# Recognition of a bacterial adenylate cyclase by a minibinder

The target is a bacterial adenylate cyclase.

Target sequence: MSIEIERRFLLANNDWRALAGVPQILRQGYLKVDKACSIRVRISGSQAWLTLKGYLSDVSRSEFEYQIPLADAEAILSGLCPFKLEKYRYTVSYQGFTFEIDEYLGENAPLVVAELELPDEDTPYPRPAWLGEEITSHGHYTNAYLSKHPYSSWPPAQS

Starting binder: RREEEEEYLDVNLEEHLRALFAKLSDKQADRLLDRLIEILEKIIRRVERQIEEEGEGEGLREIIRQLKEWLELLRRMREEREEERRERREERR

Predicted complex (target, then binder):
């Protein structure tokens, strides 16, 4: 069983950058996204994965992840994923918690999102000064949505 | 605002799979197809086990339903490829 509890945030400022190491570059694409689940391929360096996420609630997911050969991942990404995105992933430790901070590239720039994986929904967590508004329930900030509706295409306001 | 909040990415799996397999060698296509089938079978078993152990609700059952549709498609495509090879051998006789 692999249930993942995840909270997501915007950043209030750039102070986290001084605390972050060298990022990973993530290339990913989506084969399927609907209200029940998503299936994606992700490539980082010479490693690649196929992942199914089942959406249980705004904060919890079932995750099923399998490492696959890079050549298979490249074929899937190029041939089965019409919607793709790229991002840098930084890690920042703070008071025993690990924040993953994603800096989106290309059509999703300059969006930056912090993610925090927790053992359960009620786990108290610290709020560093650089952590901004919580967007866990904001579906437009999901990777799946951004791959189809890039941040650069968002209207400044609905009219 | 249901439409805006329930918008889902839609990928026509069969169409994309056929286009991809047309670009791959037979060996590469067969390997990828077998791997996808194997992974989907593993996921379905783990989700079914989770439902039995945790009593998880409609979300996980919907996942199983959709994965079984994908699995049936992939298995049908594998059968089609095997039949096509058999027909080619028979034509060579």
């Amino acid at each position: 069983m692999s249930i993942e509890i995840e909270r997501r945030f915007l950043l209030a400022n750039n102070d986290w950058r001084a605390l972050a190491g060298v990022p990973q570059i993530l290339r990913q694409g989506y084969l399927k996204v609907d209200k029940a689940c998503s299936i994606r391929v992700r490539i980082s360096g010479s490693q690649a994965w196929l992942t199914l996420k089942g959406y249980l609630s705004d904060v919890s997911r079932s995750e099923f992840e399998y490492q696959i050969p890079l050549a298979d991942a490249e074929a899937i990404l190029s041939g089965l994923c019409p919607f793709k995105l790229e991002k840098y992933r930084y890690t920042v430790s703070y008071q025993g918690f690990t924040f993953e901070i994603d800096e989106y590239l290309g059509e999703n720039a300059p969006l930056v999102v912090a993610e925090l994986e927790l053992p359960d929904e009620d786990t108290p967590y610290p709020r560093p000064a650089w952590l901004g508004e919580e967007i866990t329930s904001h579906g437009h900030y999901t990777n799946a949505y951004l791959s189809k509706h890039p941040y650069s295409s968002w209207p400044p306001a609905q009219s | 605002r249901r439409e805006e909040e329930e918008e889902y990415l839609d990928v026509n799996l069969e169409e994309h799979l056929r286009a991809l397999f047309a670009k791959l060698s037979d060996k590469q296509a067969d390997r990828l197809l077998d791997r996808l089938i194997e992974i989907l079978e593993k996921i379905i078993r783990r989700v079914e086990r989770q439902i039995e152990e945790e009593g998880e609700g409609e979300g996980l059952r919907e996942i199983i339903r959709q994965l079984k549709e994908w699995l049936e498609l992939l298995r049908r495509m594998r059968e089609e490829r095997e039949e096509e090879r058999r027909e080619r051998r028979e034509e060579r006789r």

All structures and changes in binding described here are computed predictions, not measurements.

## Helix 2 and its neighbours

Together, Y8→T and R35→I lower predicted affinity. In the parent, the best design so far, loop residue Y8 lies against target D34 and K35, while R35 in helix 2 rests on target I68 and P69 and forms a salt bridge with D72. Threonine has no lasting contact, isoleucine touches D72 without balancing its charge, and the binder shifts. Either loss could be responsible.

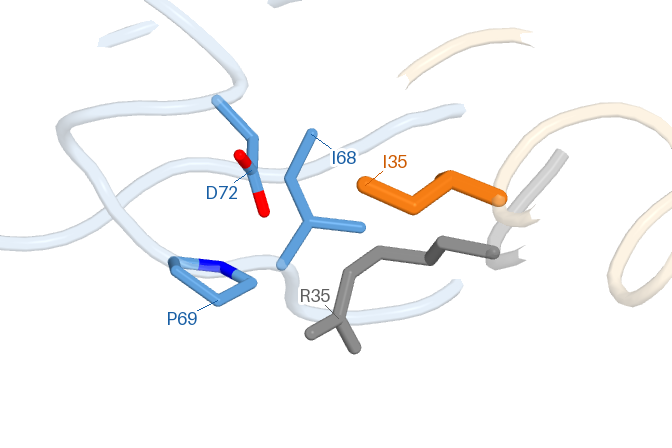
R35→I beside target I68, P69 and D72, with the old side chain gray, the new one orange and target residues blue. Dashes in these pictures mark polar contacts in a single prediction; the description keeps to bonds found in a majority of the models.

The mutant with E4→P and I43→G should bind about as well as the parent. Position 4 stays off the target. In helix 2, I43 covers target L52, F64 and Y66, whereas glycine only grazes F64. The binder resettles, and new hydrogen bonds from its H16 and K23 to the target backbone may compensate. The parent is kept.

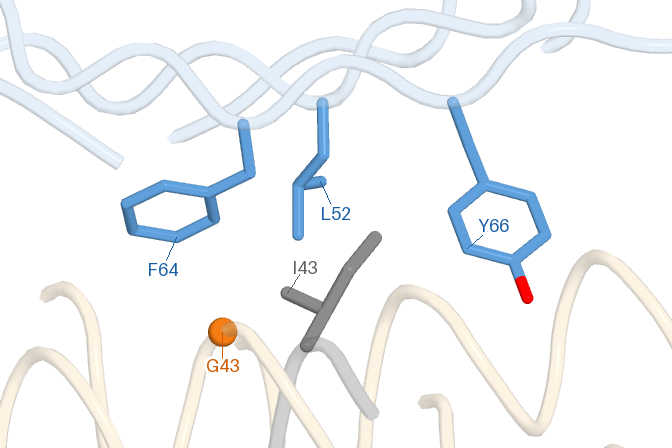
I43→G beside target L52, F64 and Y66.

The variant with K42→P and Q66→E shows far poorer predicted binding, with no reliable placement on the target. Binder K42 had leaned on target Y66, and binder Q66, in helix 3, had hydrogen-bonded to target K32 and D34. Proline may disrupt helix 2, and glutamate may repel D34.

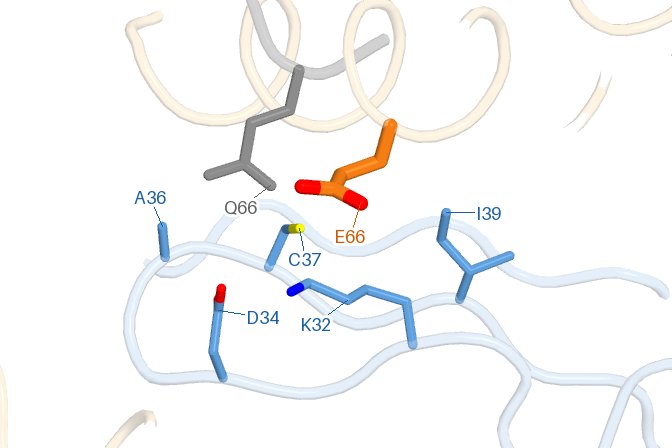
Q66→E among target K32, D34, A36, C37 and I39.

In this model, I39→S with R46→Y appears to leave binding no better or worse. Both sit in helix 2. Binder I39 touches target L50 and Y66; serine instead hydrogen-bonds to target D72 as the binder moves. Tyrosine exchanges arginine's hydrogen bonds to target S2 and Y66, and its contact with F64, for packing against Y66. Gains and losses seem to cancel, and the parent stays.

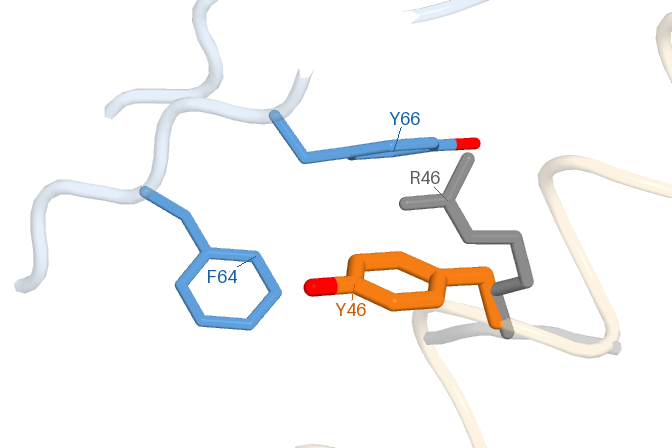
R46→Y near target F64 and Y66, with the old binder laid onto the new pose.

Combining R31→M, I43→N and E62→Q sharply lowers predicted affinity, and no dependable complex emerges. Methionine cannot keep R31's salt bridge from helix 2 to target D72, and glutamine alters a helix 3 contact with target A36. Asparagine brings a polar amide to the hydrophobic patch beneath I43, which could cost more than the gap left by glycine.

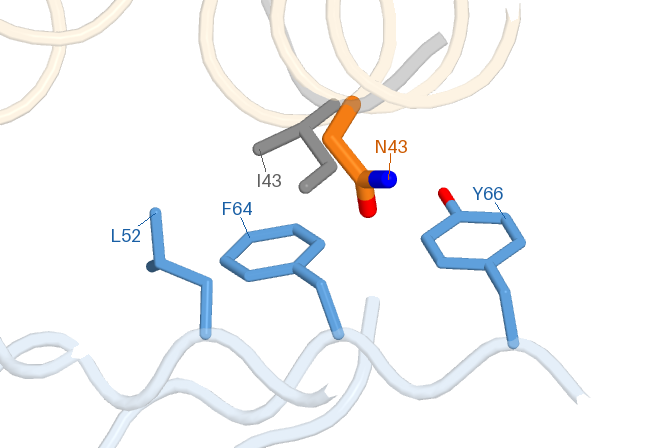
I43→N near target L52, F64 and Y66, with the variant laid onto the parent's pose.

The mutant with R31→K and I43→E should bind far less avidly than the parent, and its position is likewise uncertain. Lysine retains the charge that pairs with target D72. Suspicion therefore falls on burying glutamate against target L52, F64 and Y66, although neither replacement is tested alone.

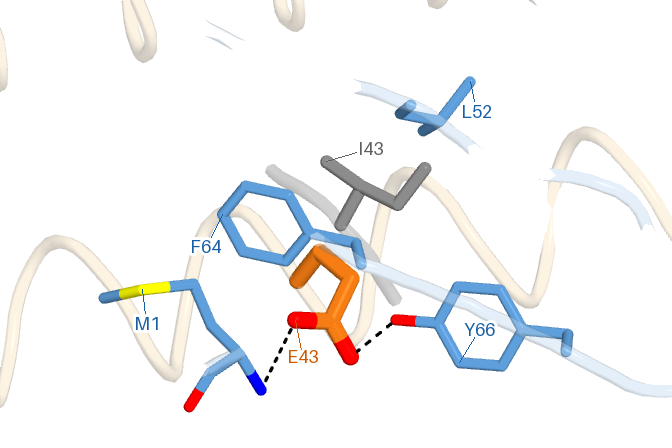
I43→E near target M1, L52, F64 and Y66.

## Helix 3 and the N-terminal loop

The variant with L60→I and L67→Q shows poorer predicted binding and no well-defined docking. These helix 3 leucines touch target L56 and L52, respectively. Isoleucine changes the shape of one contact, while glutamine makes the other polar, plausibly the greater disturbance.

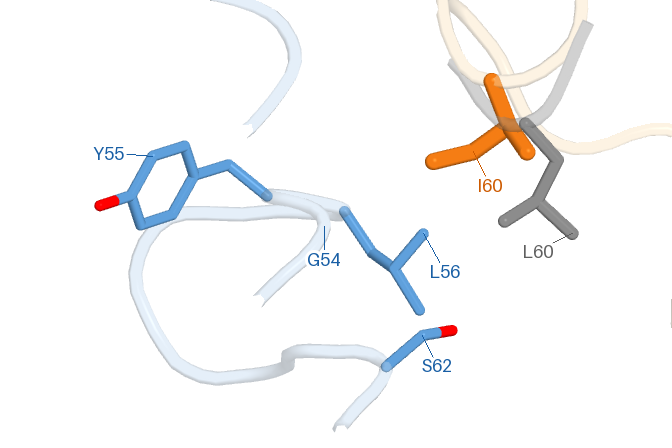
L60→I near target G54, Y55, L56 and S62, with the variant laid onto the parent's pose.

In this model, Y8→E with L9→I appears to leave the binder far better at binding. Position 8 gives up target K35, stays against D34 and gains a hydrogen bond from its backbone to K148. Isoleucine preserves leucine's backbone pairing with target V33 and its packing against V33 and F83, and also reaches Y30. Binder E7 now meets target Y145. The loop seems better seated, perhaps because β-branched isoleucine favors an extended chain. Both replacements pass into the new parent.

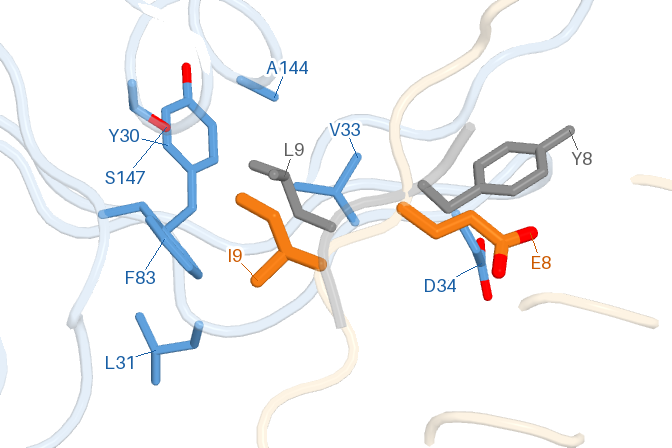
L9→I and Y8→E among target Y30, L31, V33, D34, F83, A144 and S147.

Introducing K42→W and Q66→Y lowers predicted affinity. Tryptophan only brushes target Y66, on which lysine had rested. The new tyrosine still touches target K32 but lacks glutamine's hydrogen bond to D34. The binder moves, and its L20 and L32 lose contacts with target L80, D72 and I76, suggesting that the larger rings fit poorly.

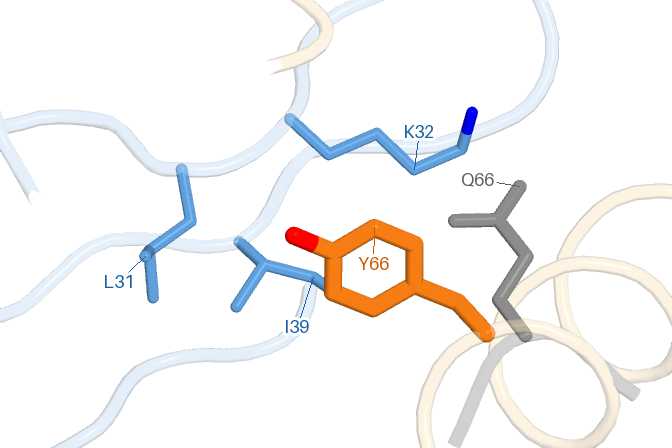
Q66→Y near target L31, K32 and I39, with the old binder laid onto the new pose.

The mutant with R1→L, V47→I and L67→W should bind much less avidly than the parent. Position 1 remains unengaged, position 47 in helix 2 loses target F64, and tryptophan retains leucine's contact with target L52. Farther away, binder E7 loses its salt bridge to target K148 and hydrogen bond to H149. Added bulk may strain the fit, but the contacts do not fully explain so large a drop.

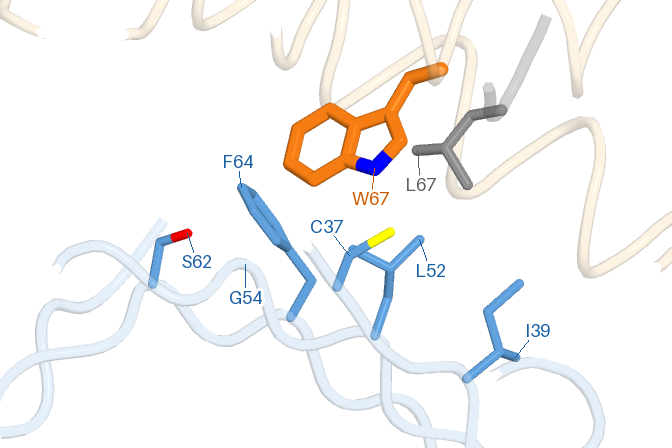
L67→W among target C37, I39, L52, G54, S62 and F64.

The variant with R1→H and E6→L shows essentially unchanged predicted binding. Position 1 again makes no lasting contact. Leucine settles against target K35, which glutamate only skimmed, while binder E7 loses packing against target H149. This exchange brings no evident gain, and the parent is retained.

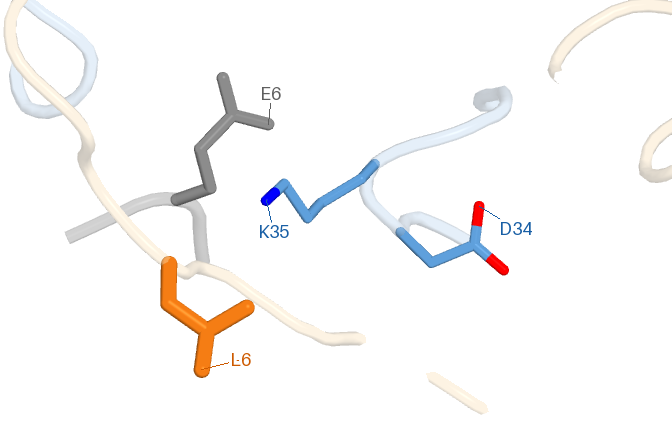
E6→L beside target D34 and K35.

In this model, E6→G with V11→I appears to improve binding. Glycine drops the marginal contact with target K35. Further along the loop, isoleucine keeps valine's contact with target P82 and extends to L80. The extra hydrophobic coverage may outweigh E7's lost packing against target K148 and H149, though glycine's flexibility could also help. This variant becomes the parent.

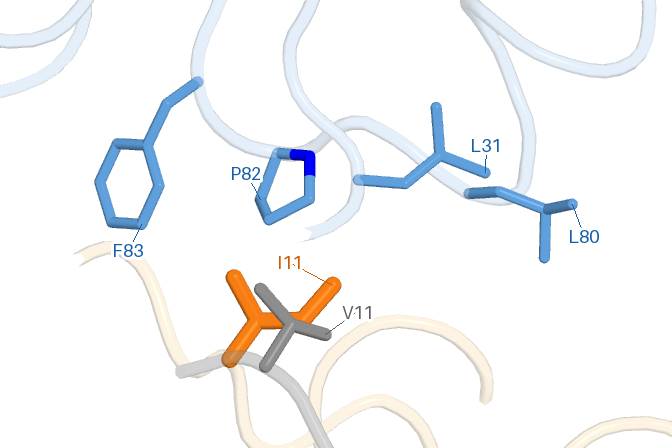
V11→I among target L31, L80, P82 and F83.

## Helix 1, position 7 and the sheet-facing residues

Together, E5→A, L20→I and L60→K greatly lower predicted affinity, leaving no trustworthy binding geometry. In this parent, E5 and L60 have no persistent target contact, and L20 in helix 1 only grazes target G79. Those contacts explain little. Isoleucine might disturb the helix, or lysine might ill suit a position that earlier touched target L56.

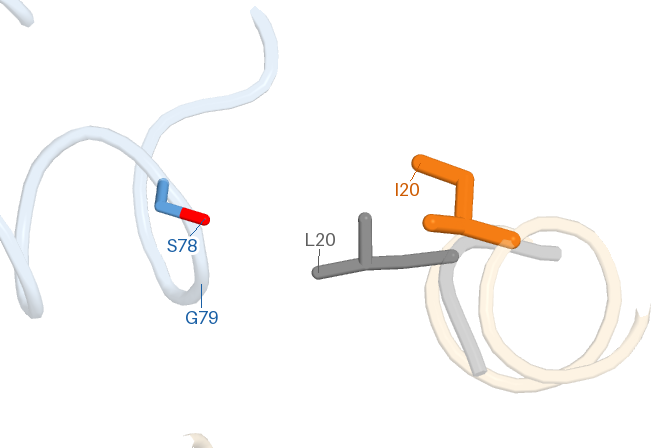
L20→I near target S78 and G79, with the variant laid onto the parent's pose.

The mutant with E7→S and L17→V should bind far less avidly than the parent, and it cannot be placed with confidence. E7 lies against target A144 and Y145, forms a salt bridge with K148 and hydrogen-bonds to H149. Serine is probably too small to cover that surface. L17 makes no stable contact here, but valine could weaken helix 1.

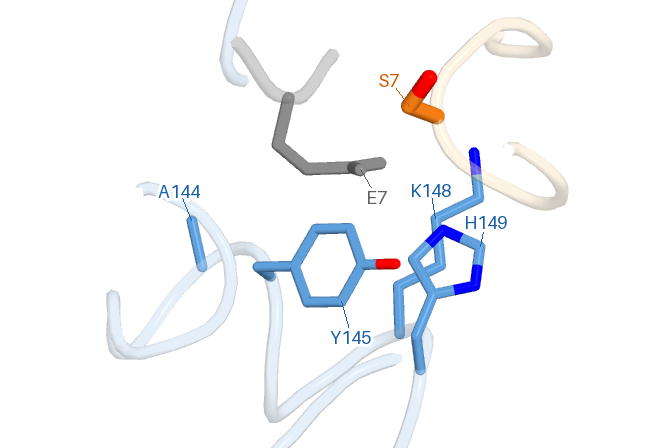
E7→S near target A144, Y145, K148 and H149, with the variant laid onto the parent's pose.

The variant with E7→D, L13→A and I63→L shows poorer predicted binding. Aspartate keeps glutamate's charge but none of its contacts, and position 13 in helix 1 stays off the target. In helix 3, leucine keeps target G54 but trades L52 for C37. The binder shifts and its loop slips register, so that I11 replaces I9 in pairing with target V33. Charge alone seems insufficient at position 7.

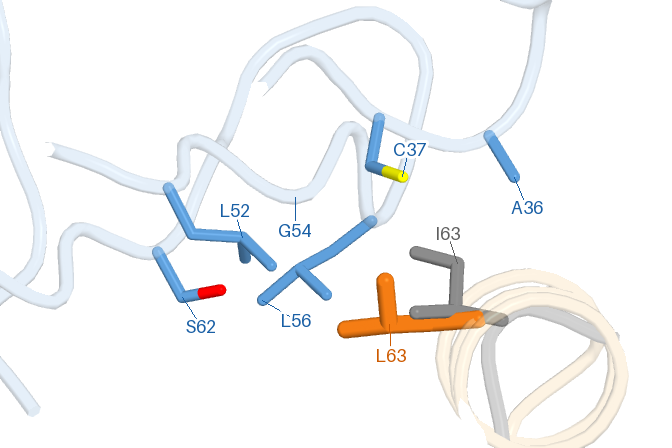
I63→L among target A36, C37, L52, G54, L56 and S62, with the old binder laid onto the new pose.

In this model, I9→H with I43→F appears to leave the binder far worse at binding, without a credible docked structure. Histidine puts a polar ring where I9 fits against target Y30, V33 and F83. I43 only lightly touches target Y66 in this parent, but phenylalanine may still be too bulky for the site.

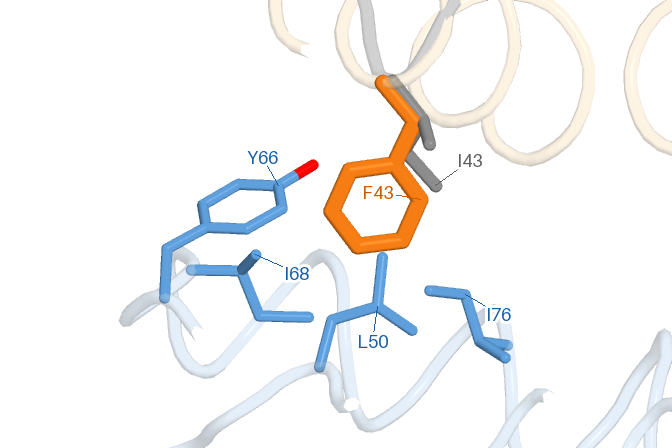
I43→F near target L50, Y66, I68 and I76, with the variant laid onto the parent's pose.

Pairing E7→Y with I63→E steeply lowers predicted affinity. Tyrosine touches target D34 and Y145 but abandons A144, K148 and H149. Glutamate at 63 leaves target L52 and G54 for A36 and C37, bringing its charge close to D34. The binder shifts and its I9 loses target Y30. Repulsion and an oversized ring may both contribute.

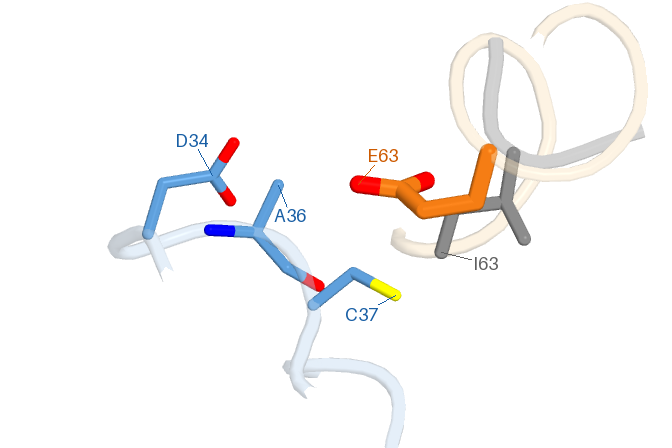
E7→Y's companion replacement, I63→E, near target D34, A36 and C37, with the old binder laid onto the new pose.

The mutant with R2→N, E7→V and G57→D should bind more avidly than the parent. Asparagine loses arginine's contact with target Y55, and aspartate, in the loop before helix 3, just reaches target L56. Valine gives up the salt bridge and hydrogen bond, yet fits against target A144, Y145 and K148. Compact packing thus seems able to replace the polar interactions, though valine's own share is not isolated. All three replacements are kept.

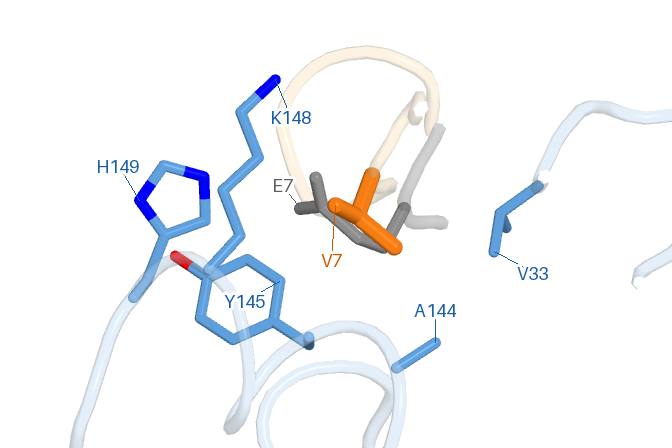
E7→V among target V33, A144, Y145, K148 and H149.

## The interface as a whole

This last variant is the best overall, with a confidently modelled interface and far better predicted binding than the start. It carries R2→N, E6→G, E7→V, Y8→E, L9→I, V11→I and G57→D.

Final binder: RNEEEGVEIDINLEEHLRALFAKLSDKQADRLLDRLIEILEKIIRRVERQIEEEGEDEGLREIIRQLKEWLELLRRMREEREEERRERREERR

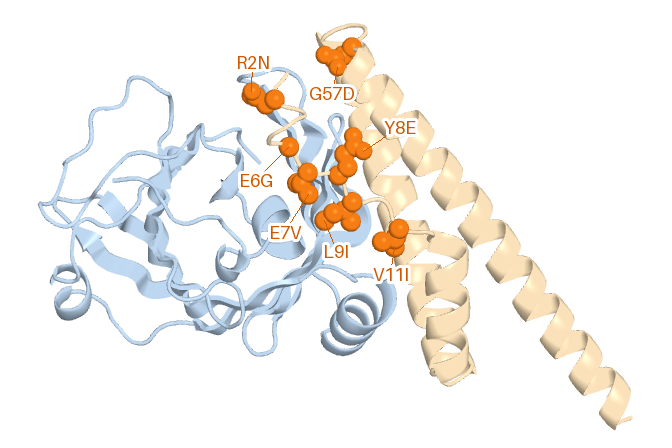
The final complex, with the target pale blue, the binder pale orange and side chains that differ from the start as orange spheres.

The predictions favor an extended binder loop with compact, β-branched hydrophobic side chains: V7 against target A144, Y145 and K148, I9 against Y30, V33 and F83, and I11 against L80 and P82. Backbone hydrogen bonds from binder E8 to target K148 and from I9 to V33 hold this loop, and binder D10 forms a salt bridge with target K32.

The helices supply a broad, mostly aliphatic face. Binder L17, L20 and L32 cover the target helix bearing I76 and L80, while binder I39, I43, V47, I63 and L67 cover the sheet around target L50, L52, F64 and Y66. Binder W70 lies against target L31, K32 and I39. The favored polar partners are binder R35 for target D72, and a neutral Q66 for target K32 and D34.

Because replacements were made in combination, the cautions are inferences. The predictions disfavor polar or charged groups at binder positions 9, 43, 63 and 67, acids at 63 or 66 near target D34, proline within helix 2, and larger aromatic rings at 7, 42, 43, 66 and 67.